# Substitutions in a minibinder against NadR

Our target was the transcription repressor NadR, from the Terrabacteria group.

Target sequence: MSAGSGDARREKIMGALRGSESPLSGAALAERCGVSRQVVVTDIALLRTRGEKIVSTNRGYVLIADGPPPRPARLFKCRHTAEQTVDELTCVVDLGGCVEDVFVNHRVYGKVSSELGISSRRDVERFMAELASGVSAPLMEVTSGYHFHHVSAGSEEALDEVERALSERGYLAEPTDYEAATFS

Starting binder sequence: SDEALFAELLRLYEELKRIRDEKKSAHWAARMILQMLESAAEVQRRDGSVYLERQEELLRRLREIMAELEAQ

Computed backbone of the complex, before any changes:
């Protein structure tokens, strides 16, 4: 069965239901998808047939989520020398963490960020090779200044281990209240 | 510093071309550097610059190369 506009529309309905803490009416779903309410009713029926647990209420549709919960994640403010970057990243991945991103609140340029997805020693090697490839000088703050990472892991206990390991190495800094509120 | 910004834009442009020609993946570092240069260019756009037209053209080319790299 090939993917079509109907399949894309049904995934849009699922996204809307996942993102809502309250019921969404058929009219609201129809408006978001640019279709009639009858099309939405048919789409809901098809989604139910494939196993999605969508409940009809007098105020609209509700999805009963039964997927795995999101992995826990924590924001770390970091500072270390450029030489210590490999050790920082390696200790996180060795403890089962994933370095999801990096960002710097640069004094001149503002917030500058990228997704990373570093979850293995191979990813660390790839990251370091890219850093060395000739664009690294303007990013010295990523390797030797204050920078931030969101780190995810399989449990809060794993994140506690990551935090402890980074703290023991002297790589952690305390975020300001503003930074904690803004970058979480 | 207008001249320094323009030199950095040229350097990044040449580096991104090299990465594209070598068929490397899009770079997190290049993405961050382009963000820095766009921010600096916006400040200079407000204040005026003798390089303004050339900077805007170079930024357009940098965005095109970055999009090509990310599509690989």
């Amino acid at each position: 069965m090939s993917a079509g506009s109907g399949d894309a529309r049904r995934e849009k309905i699922m996204g809307a239901l996942r993102g809502s803490e309250s019921p969404l009416s058929g009219a609201a779903l129809a408006e978001r998808c640019g279709v009639s309410r009858q099309v939405v009713v048919t789409d809901i029926a098809l989604l139910r047939t494939r196993g999605e647990k969508i409940v009809s209420t007098n105020r609209g549709y509700v999805l009963i989520a039964d997927g795995p919960p999101p992995r826990p994640a924590r924001l770390f403010k970091c500072r270390h020398t450029a030489e210590q970057t490999v050790d920082e990243l390696t200790c996180v991945v060795d403890l089962g963490g994933c370095v999801e991103d990096v960002f710097v609140n640069h004094r001149v340029y503002g917030k500058v960020s990228s997704e990373l997805g570093i979850s293995s020693r191979r990813d660390v090697e790839r990251f370091m090779a890219e850093l060395a490839s000739g664009v690294s000088a303007p990013l010295m703050e990523v390797t030797s200044g204050y920078h931030f990472h969101h780190v995810s892991a399989g449990s809060e206990e794993a994140l506690d281990e990551v935090e402890r390991a980074l703290s023991e190495r002297g790589y952690l800094a305390e975020p300001t209240d503003y930074e904690a509120a803004t970058f979480s | 510093s207008d001249e320094a910004l323009f030199a950095e834009l040229l350097r990044l442009y040449e580096e991104l071309k090299r990465i594209r020609d070598e068929k490397k993946s899009a770079h997190w570092a290049a993405r961050m550097i382009l963000q820095m240069l766009e921010s600096a260019a916006e400040v200079q756009r407000r204040d005026g610059s003798v390089y303004l037209e050339r900077q805007e053209e170079l930024l357009r080319r940098l965005r095109e190369i970055m999009a090509e790299l990310e599509a690989q």

Every structure and every effect on binding reported here was a computed prediction rather than a measurement.

## Step 1: Gln35→Asn and Ser39→Lys

A note first on Gln35→Asn with Ser39→Lys: predicted binding went down. In the starting binder's second helix, Gln35 lay against target Val112 and hydrogen-bonded to the backbone of target Ser113, while Ser39 bonded to the backbone of target Tyr109.

The variant could not be placed reliably on NadR. Perhaps the shorter asparagine fell short of the backbone, but this pair could not tell us which substitution mattered. The starting design remained our baseline, the best design so far.

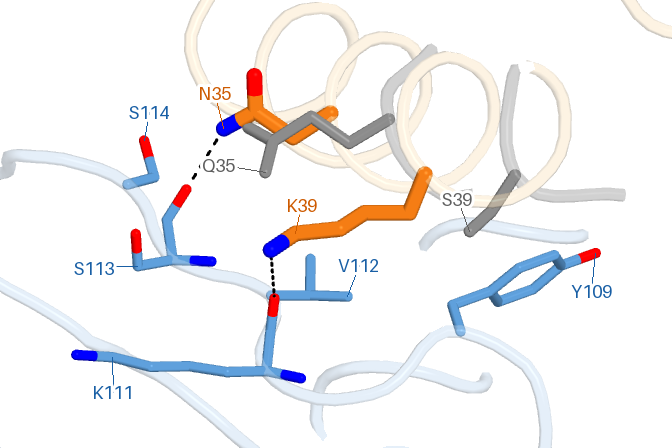
Gln35→Asn and Ser39→Lys, with old side chains in gray, new ones in orange, and target residues including Tyr109, Val112 and Ser113 in blue. In every panel, a dashed line is a polar contact in that particular model; the text follows the consensus of the predictions, so the two can differ.

## Step 2: Gln44→Phe

The predicted outcome of Gln44→Phe for engagement of the target was an improvement. Neither side chain, farther along the second helix, made lasting contact with NadR, so the effect was presumably indirect.

The binder did shift. Its Leu5 met target Val108 and Tyr109, and its Glu8 hydrogen-bonded to that tyrosine, while its Arg31 and Met32 let go of target Ser114. Phe44 was carried forward.

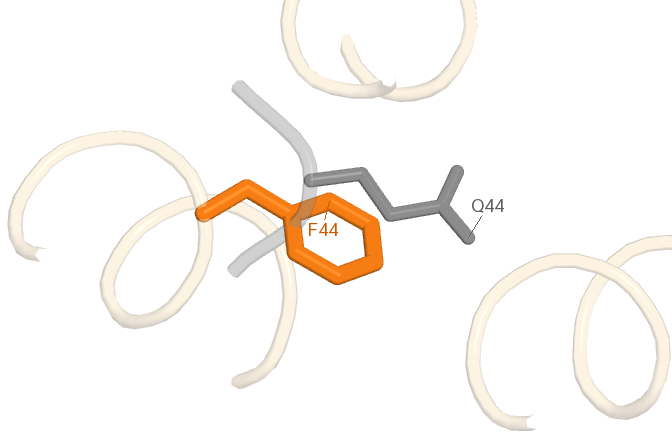
Gln44→Phe, with no target residue near enough to show.

## Step 3: Leu5→Lys and Leu9→Val

With Leu5→Lys and Leu9→Val, the binder was expected to bind much less tightly. Both leucines, in its first helix, had rested on target Tyr109, and Leu5 also reached target Val108.

No dependable binding arrangement emerged. A new charge and a shorter side chain may together have spoiled the cover over this largely nonpolar patch. The baseline stood.

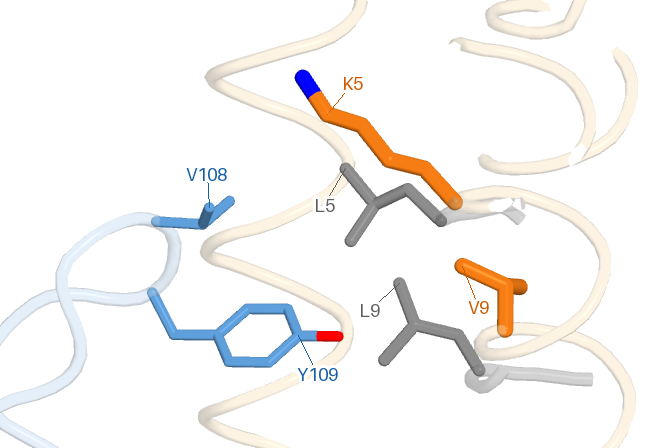
Leu5→Lys and Leu9→Val, overlaid on the earlier design's pose beside target Val108 and Tyr109.

## Step 4: Met32→Phe

Basically, Met32→Phe pushed predicted binding downward. From the binder's second helix, methionine had nestled against target Val112 and Leu139. Phenylalanine kept those partners and added target Ser114, Pro138 and Val142.

So why the loss? The binder moved, forming new contacts around its Trp28 but losing others, including that of its Ile19 with target Ser133. A rigid ring may have fitted less comfortably than flexible methionine, which stayed.

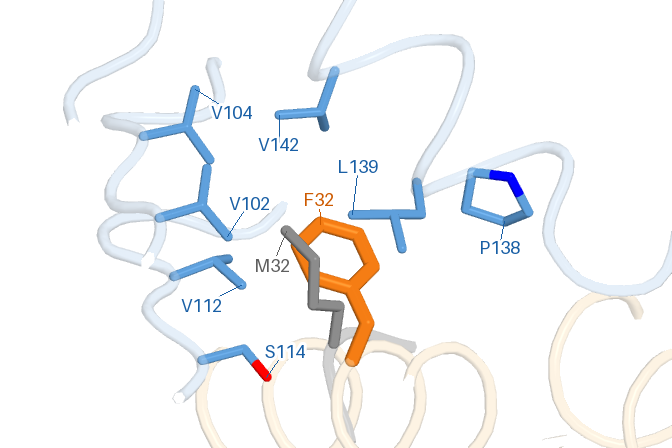
Met32→Phe among target Val112, Ser114, Pro138, Leu139 and Val142.

## Step 5: Gln35→Leu

With Gln35→Leu in place, the modelled binder appeared to underperform the baseline by a wide margin. Its position on the target became uncertain, so we can reason only from what was removed.

Glutamine had offered both packing against target Val112 and a hydrogen bond to the backbone of target Ser113. A leucine side chain can pack but cannot make that bond, which suggests this target strand needed a polar partner. Gln35 was retained.

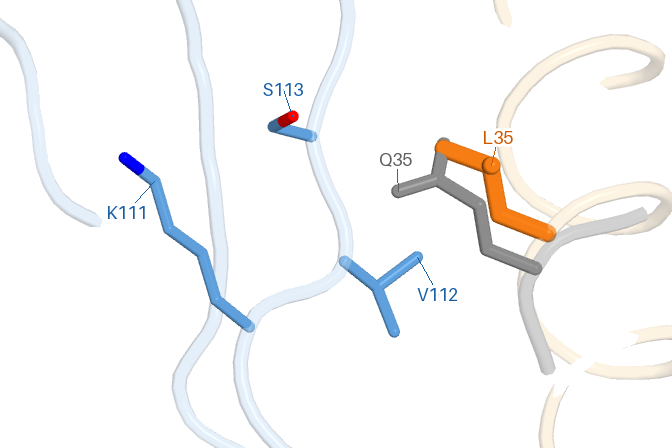
Gln35→Leu beside target Lys111, Val112 and Ser113.

## Step 6: Leu9→Gln and Ala26→Tyr

Together, Leu9→Gln and Ala26→Tyr strengthened predicted binding to the target. Binder position 9 traded packing on target Tyr109 for a hydrogen bond to it. In a binder loop, Ala26 had only grazed target Glu130, whereas tyrosine lay against target Glu130 and Val135 and hydrogen-bonded to Ser133.

Binder Glu15 also gained a bond to the backbone of target Ser136. The amide's bonding, the ring's reach, or both could have helped. Both substitutions entered the baseline.

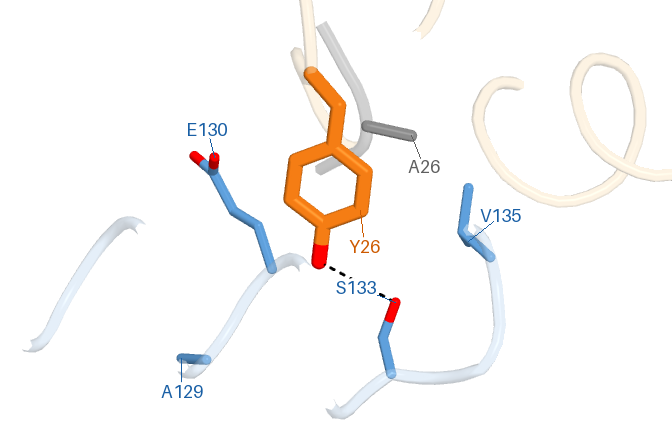
Ala26→Tyr near target Glu130, Ser133 and Val135.

## Step 7: Tyr26→Asp and Gln35→Ser

A note on Tyr26→Asp with Gln35→Ser: computed binding went down sharply. Binder Asp26 formed a salt bridge with target Arg126 but surrendered the tyrosine's contacts. Binder Ser35 still bonded to the backbone of target Ser113 but no longer touched Val112.

The binder also shifted, breaking the bond between its Glu8 and target Tyr109. Polar contacts apparently could not make up for what these smaller side chains gave away, and neither was kept.

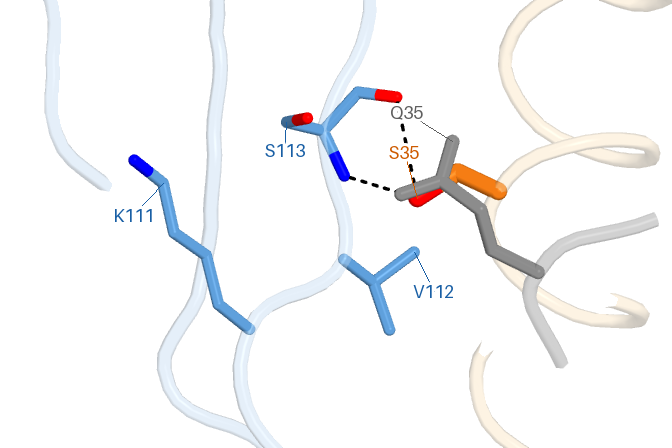
Gln35→Ser alongside target Lys111, Val112 and Ser113.

## Step 8: Glu8→Val

For predicted engagement of the target, the outcome of Glu8→Val was a loss. Glutamate, in the binder's first helix, had hydrogen-bonded to target Tyr109, and the short, nonpolar valine scarcely reached it.

That missing bond was a likely cause, although binder Glu15 and Tyr26 also lost hydrogen bonds to the target. Glu8 stayed.

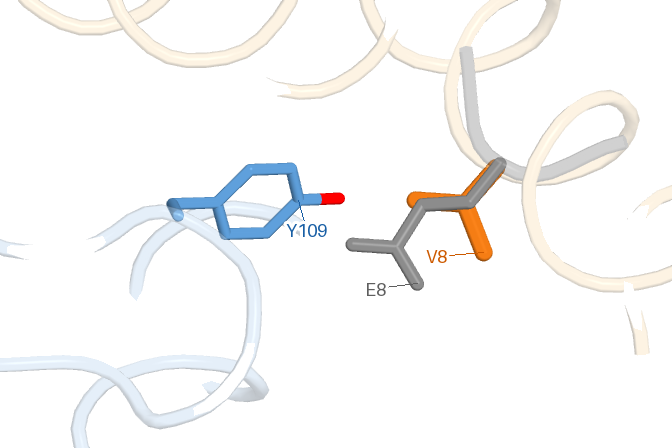
Glu8→Val next to target Tyr109.

## Step 9: Tyr26→Trp and Ala40→Lys

With Tyr26→Trp and Ala40→Lys, the binder was expected to hold on far less tightly. Locally, little explained this. Tryptophan kept the tyrosine's partners and added a bond to the backbone of target Glu130. In the second helix, where alanine had hardly met target Tyr109, lysine lay against it and bonded to the backbone of target Val108.

However, binder Leu5 lost target Val108, and binder Gln9 lost its bond to target Tyr109. Lysine may have competed with the first helix for this loop, though its effect was not isolated. The pair was dropped.

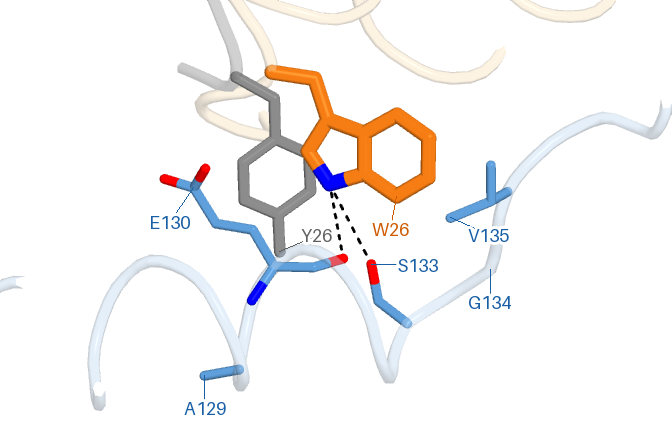
Tyr26→Trp near target Glu130, Ser133 and Val135.

## Step 10: Val43→Ile and Leu62→Ala

Basically, Val43→Ile with Leu62→Ala pushed modelled binding upward. The contacts at these sites offered no clear reason: binder position 43, in the second helix, only brushed target Val108 before and after, and position 62, in the third, had no consistent target partner.

Elsewhere, binder Leu5 lost target Val108, and binder Tyr26 gave up its bond to target Ser133. That tyrosine now lay against target Leu116, Arg126, Phe127 and Glu130, bonding to the backbone of Leu116. Altered packing within the binder may have been responsible. Both substitutions were carried forward.

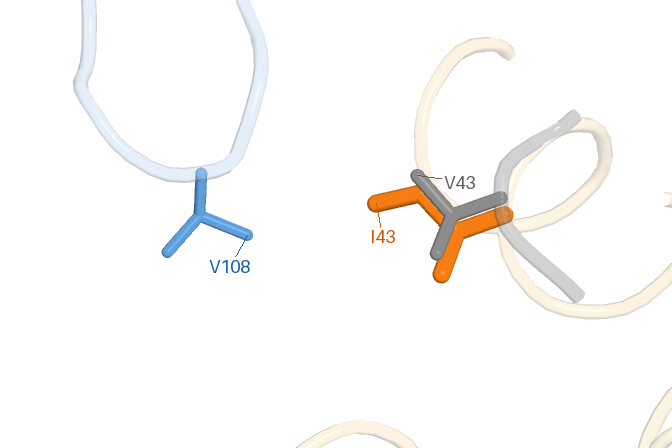
Val43→Ile beside target Val108.

## Step 11: Trp28→Phe and Ser39→Ile

With Trp28→Phe and Ser39→Ile in place, predicted binding fell far short of the baseline. Trp28, in the binder's second helix, had sat against target Leu116, Phe127, Leu131 and Val142 while hydrogen-bonding to target Glu130.

The variant yielded no trustworthy complex. Phenylalanine is smaller and lacks the ring NH, and isoleucine lacks the hydroxyl that could bond to the backbone of target Tyr109. Either might have hurt, and neither was adopted.

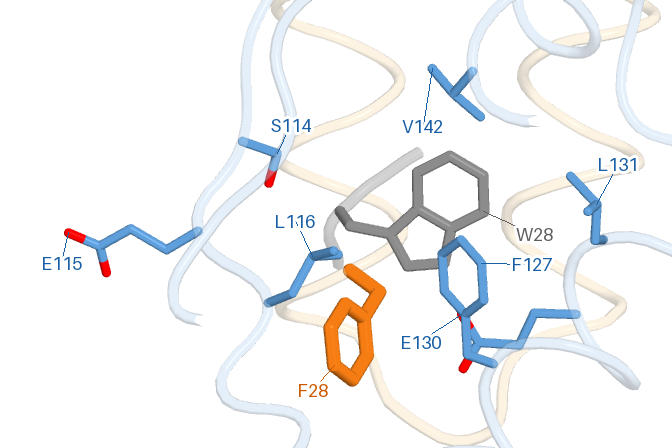
Trp28→Phe, overlaid on the earlier design's pose among target Leu116, Phe127, Glu130, Leu131 and Val142.

## Step 12: Tyr26→His and Ser39→Lys

Tyr26→His with Ser39→Lys left predicted binding essentially unchanged. Histidine kept target Arg126 and Glu130 but lost Leu116 and Phe127. Lysine still leaned on target Tyr109, without serine's bond to its backbone.

That bond therefore seemed dispensable here. Looking back, this pointed toward the changes at binder Gln35 in step 1 and Trp28 in step 11, although those variants differed in other ways. The baseline was kept.

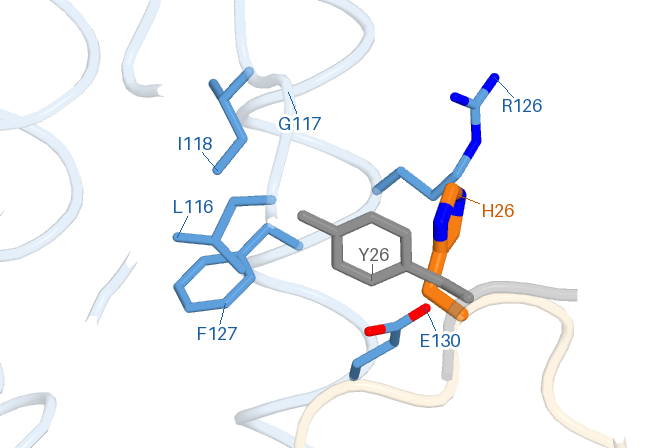
Tyr26→His with target Leu116, Arg126, Phe127 and Glu130.

## Step 13: Gln9→Trp and Gln35→Ser

A note on Gln9→Trp with Gln35→Ser: predicted binding dropped steeply. Binder Gln9 had bonded to target Tyr109, but the bulky tryptophan found no stable partner. Serine again preserved the bond to the backbone of target Ser113 while losing Val112.

The binder shifted, and its Leu5 and Glu8 also parted from target Tyr109. Loosening at both the loop and the strand plausibly explained the loss. Neither substitution went forward.

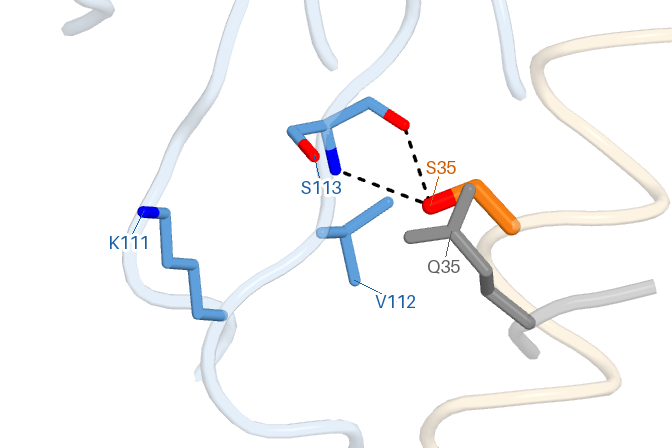
Gln35→Ser near target Lys111, Val112 and Ser113.

## Step 14: Tyr26→His and Arg31→Asn

The computed outcome of Tyr26→His with Arg31→Asn was no real change in engagement. Histidine retained only target Glu130. Arg31, in the binder's second helix, had merely skimmed target Ser114 and Glu115, so asparagine, which skimmed Ser114, probably had little to lose.

Once again, a smaller aromatic ring seemed adequate in the binder's loop. The baseline held.

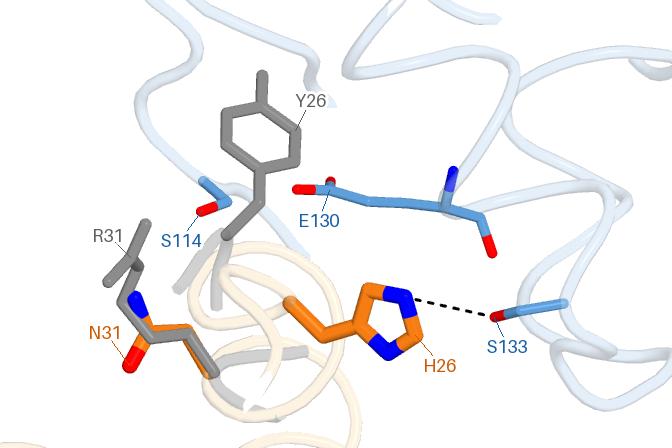
Tyr26→His and Arg31→Asn, with the old binder overlaid on the new pose near target Ser114, Glu130 and Ser133.

## Step 15: Asp47→Glu

With Asp47→Glu, the binder was expected to bind about as tightly as before. Neither residue, in the second helix, had a persistent contact with NadR, and the charge was preserved, which probably explained the indifference. Asp47 stayed.

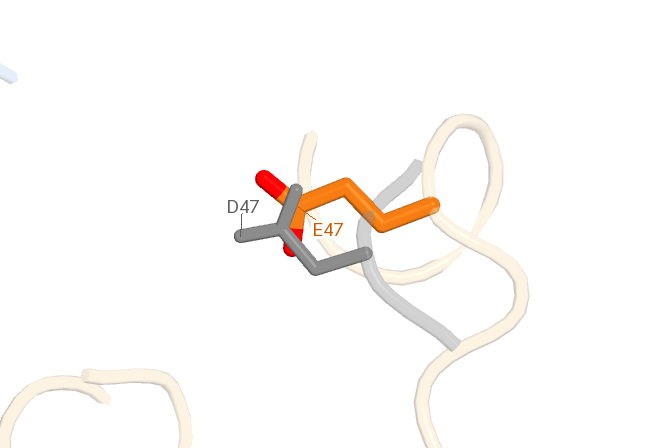
Asp47→Glu, with no target residue close enough to draw.

## What the predictions favored

The best design overall was that of step 10, carrying Leu9→Gln, Ala26→Tyr, Val43→Ile, Gln44→Phe and Leu62→Ala. Its predicted binding was far better than the start's, and its interface was modelled with confidence.

Final binder sequence: SDEALFAEQLRLYEELKRIRDEKKSYHWAARMILQMLESAAEIFRRDGSVYLERQEELLRRAREIMAELEAQ

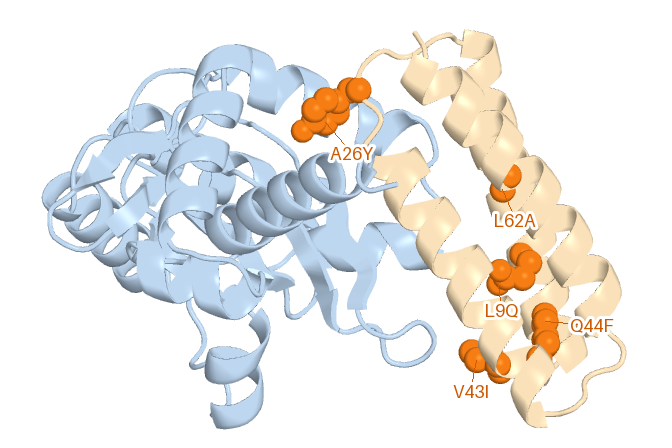
The whole final complex, with the target in pale blue, the binder in pale orange and side chains that differ from the start as orange spheres.

So what did NadR want? Along the binder's second helix, the predictions favored flexible methionine at 32, against target Val112 and Leu139, and glutamine at 35, able both to pack on target Val112 and to bond to the backbone of Ser113. Tryptophan at binder position 28 appeared to suit the nonpolar patch around target Phe127, though it was never changed alone. Binder Ile33 and Met36 added nonpolar packing but went untested.

Around target Tyr109, the favored binder had nonpolar Leu5 and hydrogen-bonding Glu8 and Gln9, with serine or apparently lysine at 39. Its loop position 26 accommodated tyrosine or histidine. Binder Phe44, and Ile43 with Ala62, seemed to help indirectly.

The predictions argued against phenylalanine at binder position 32, valine at 8 and leucine at 35. On the weaker evidence of paired substitutions, they also disfavored shortening 28 or 35, lysine at 5 or 40, and tryptophan at 9. Extra local contacts were no guarantee of better predicted binding when contacts elsewhere were given up.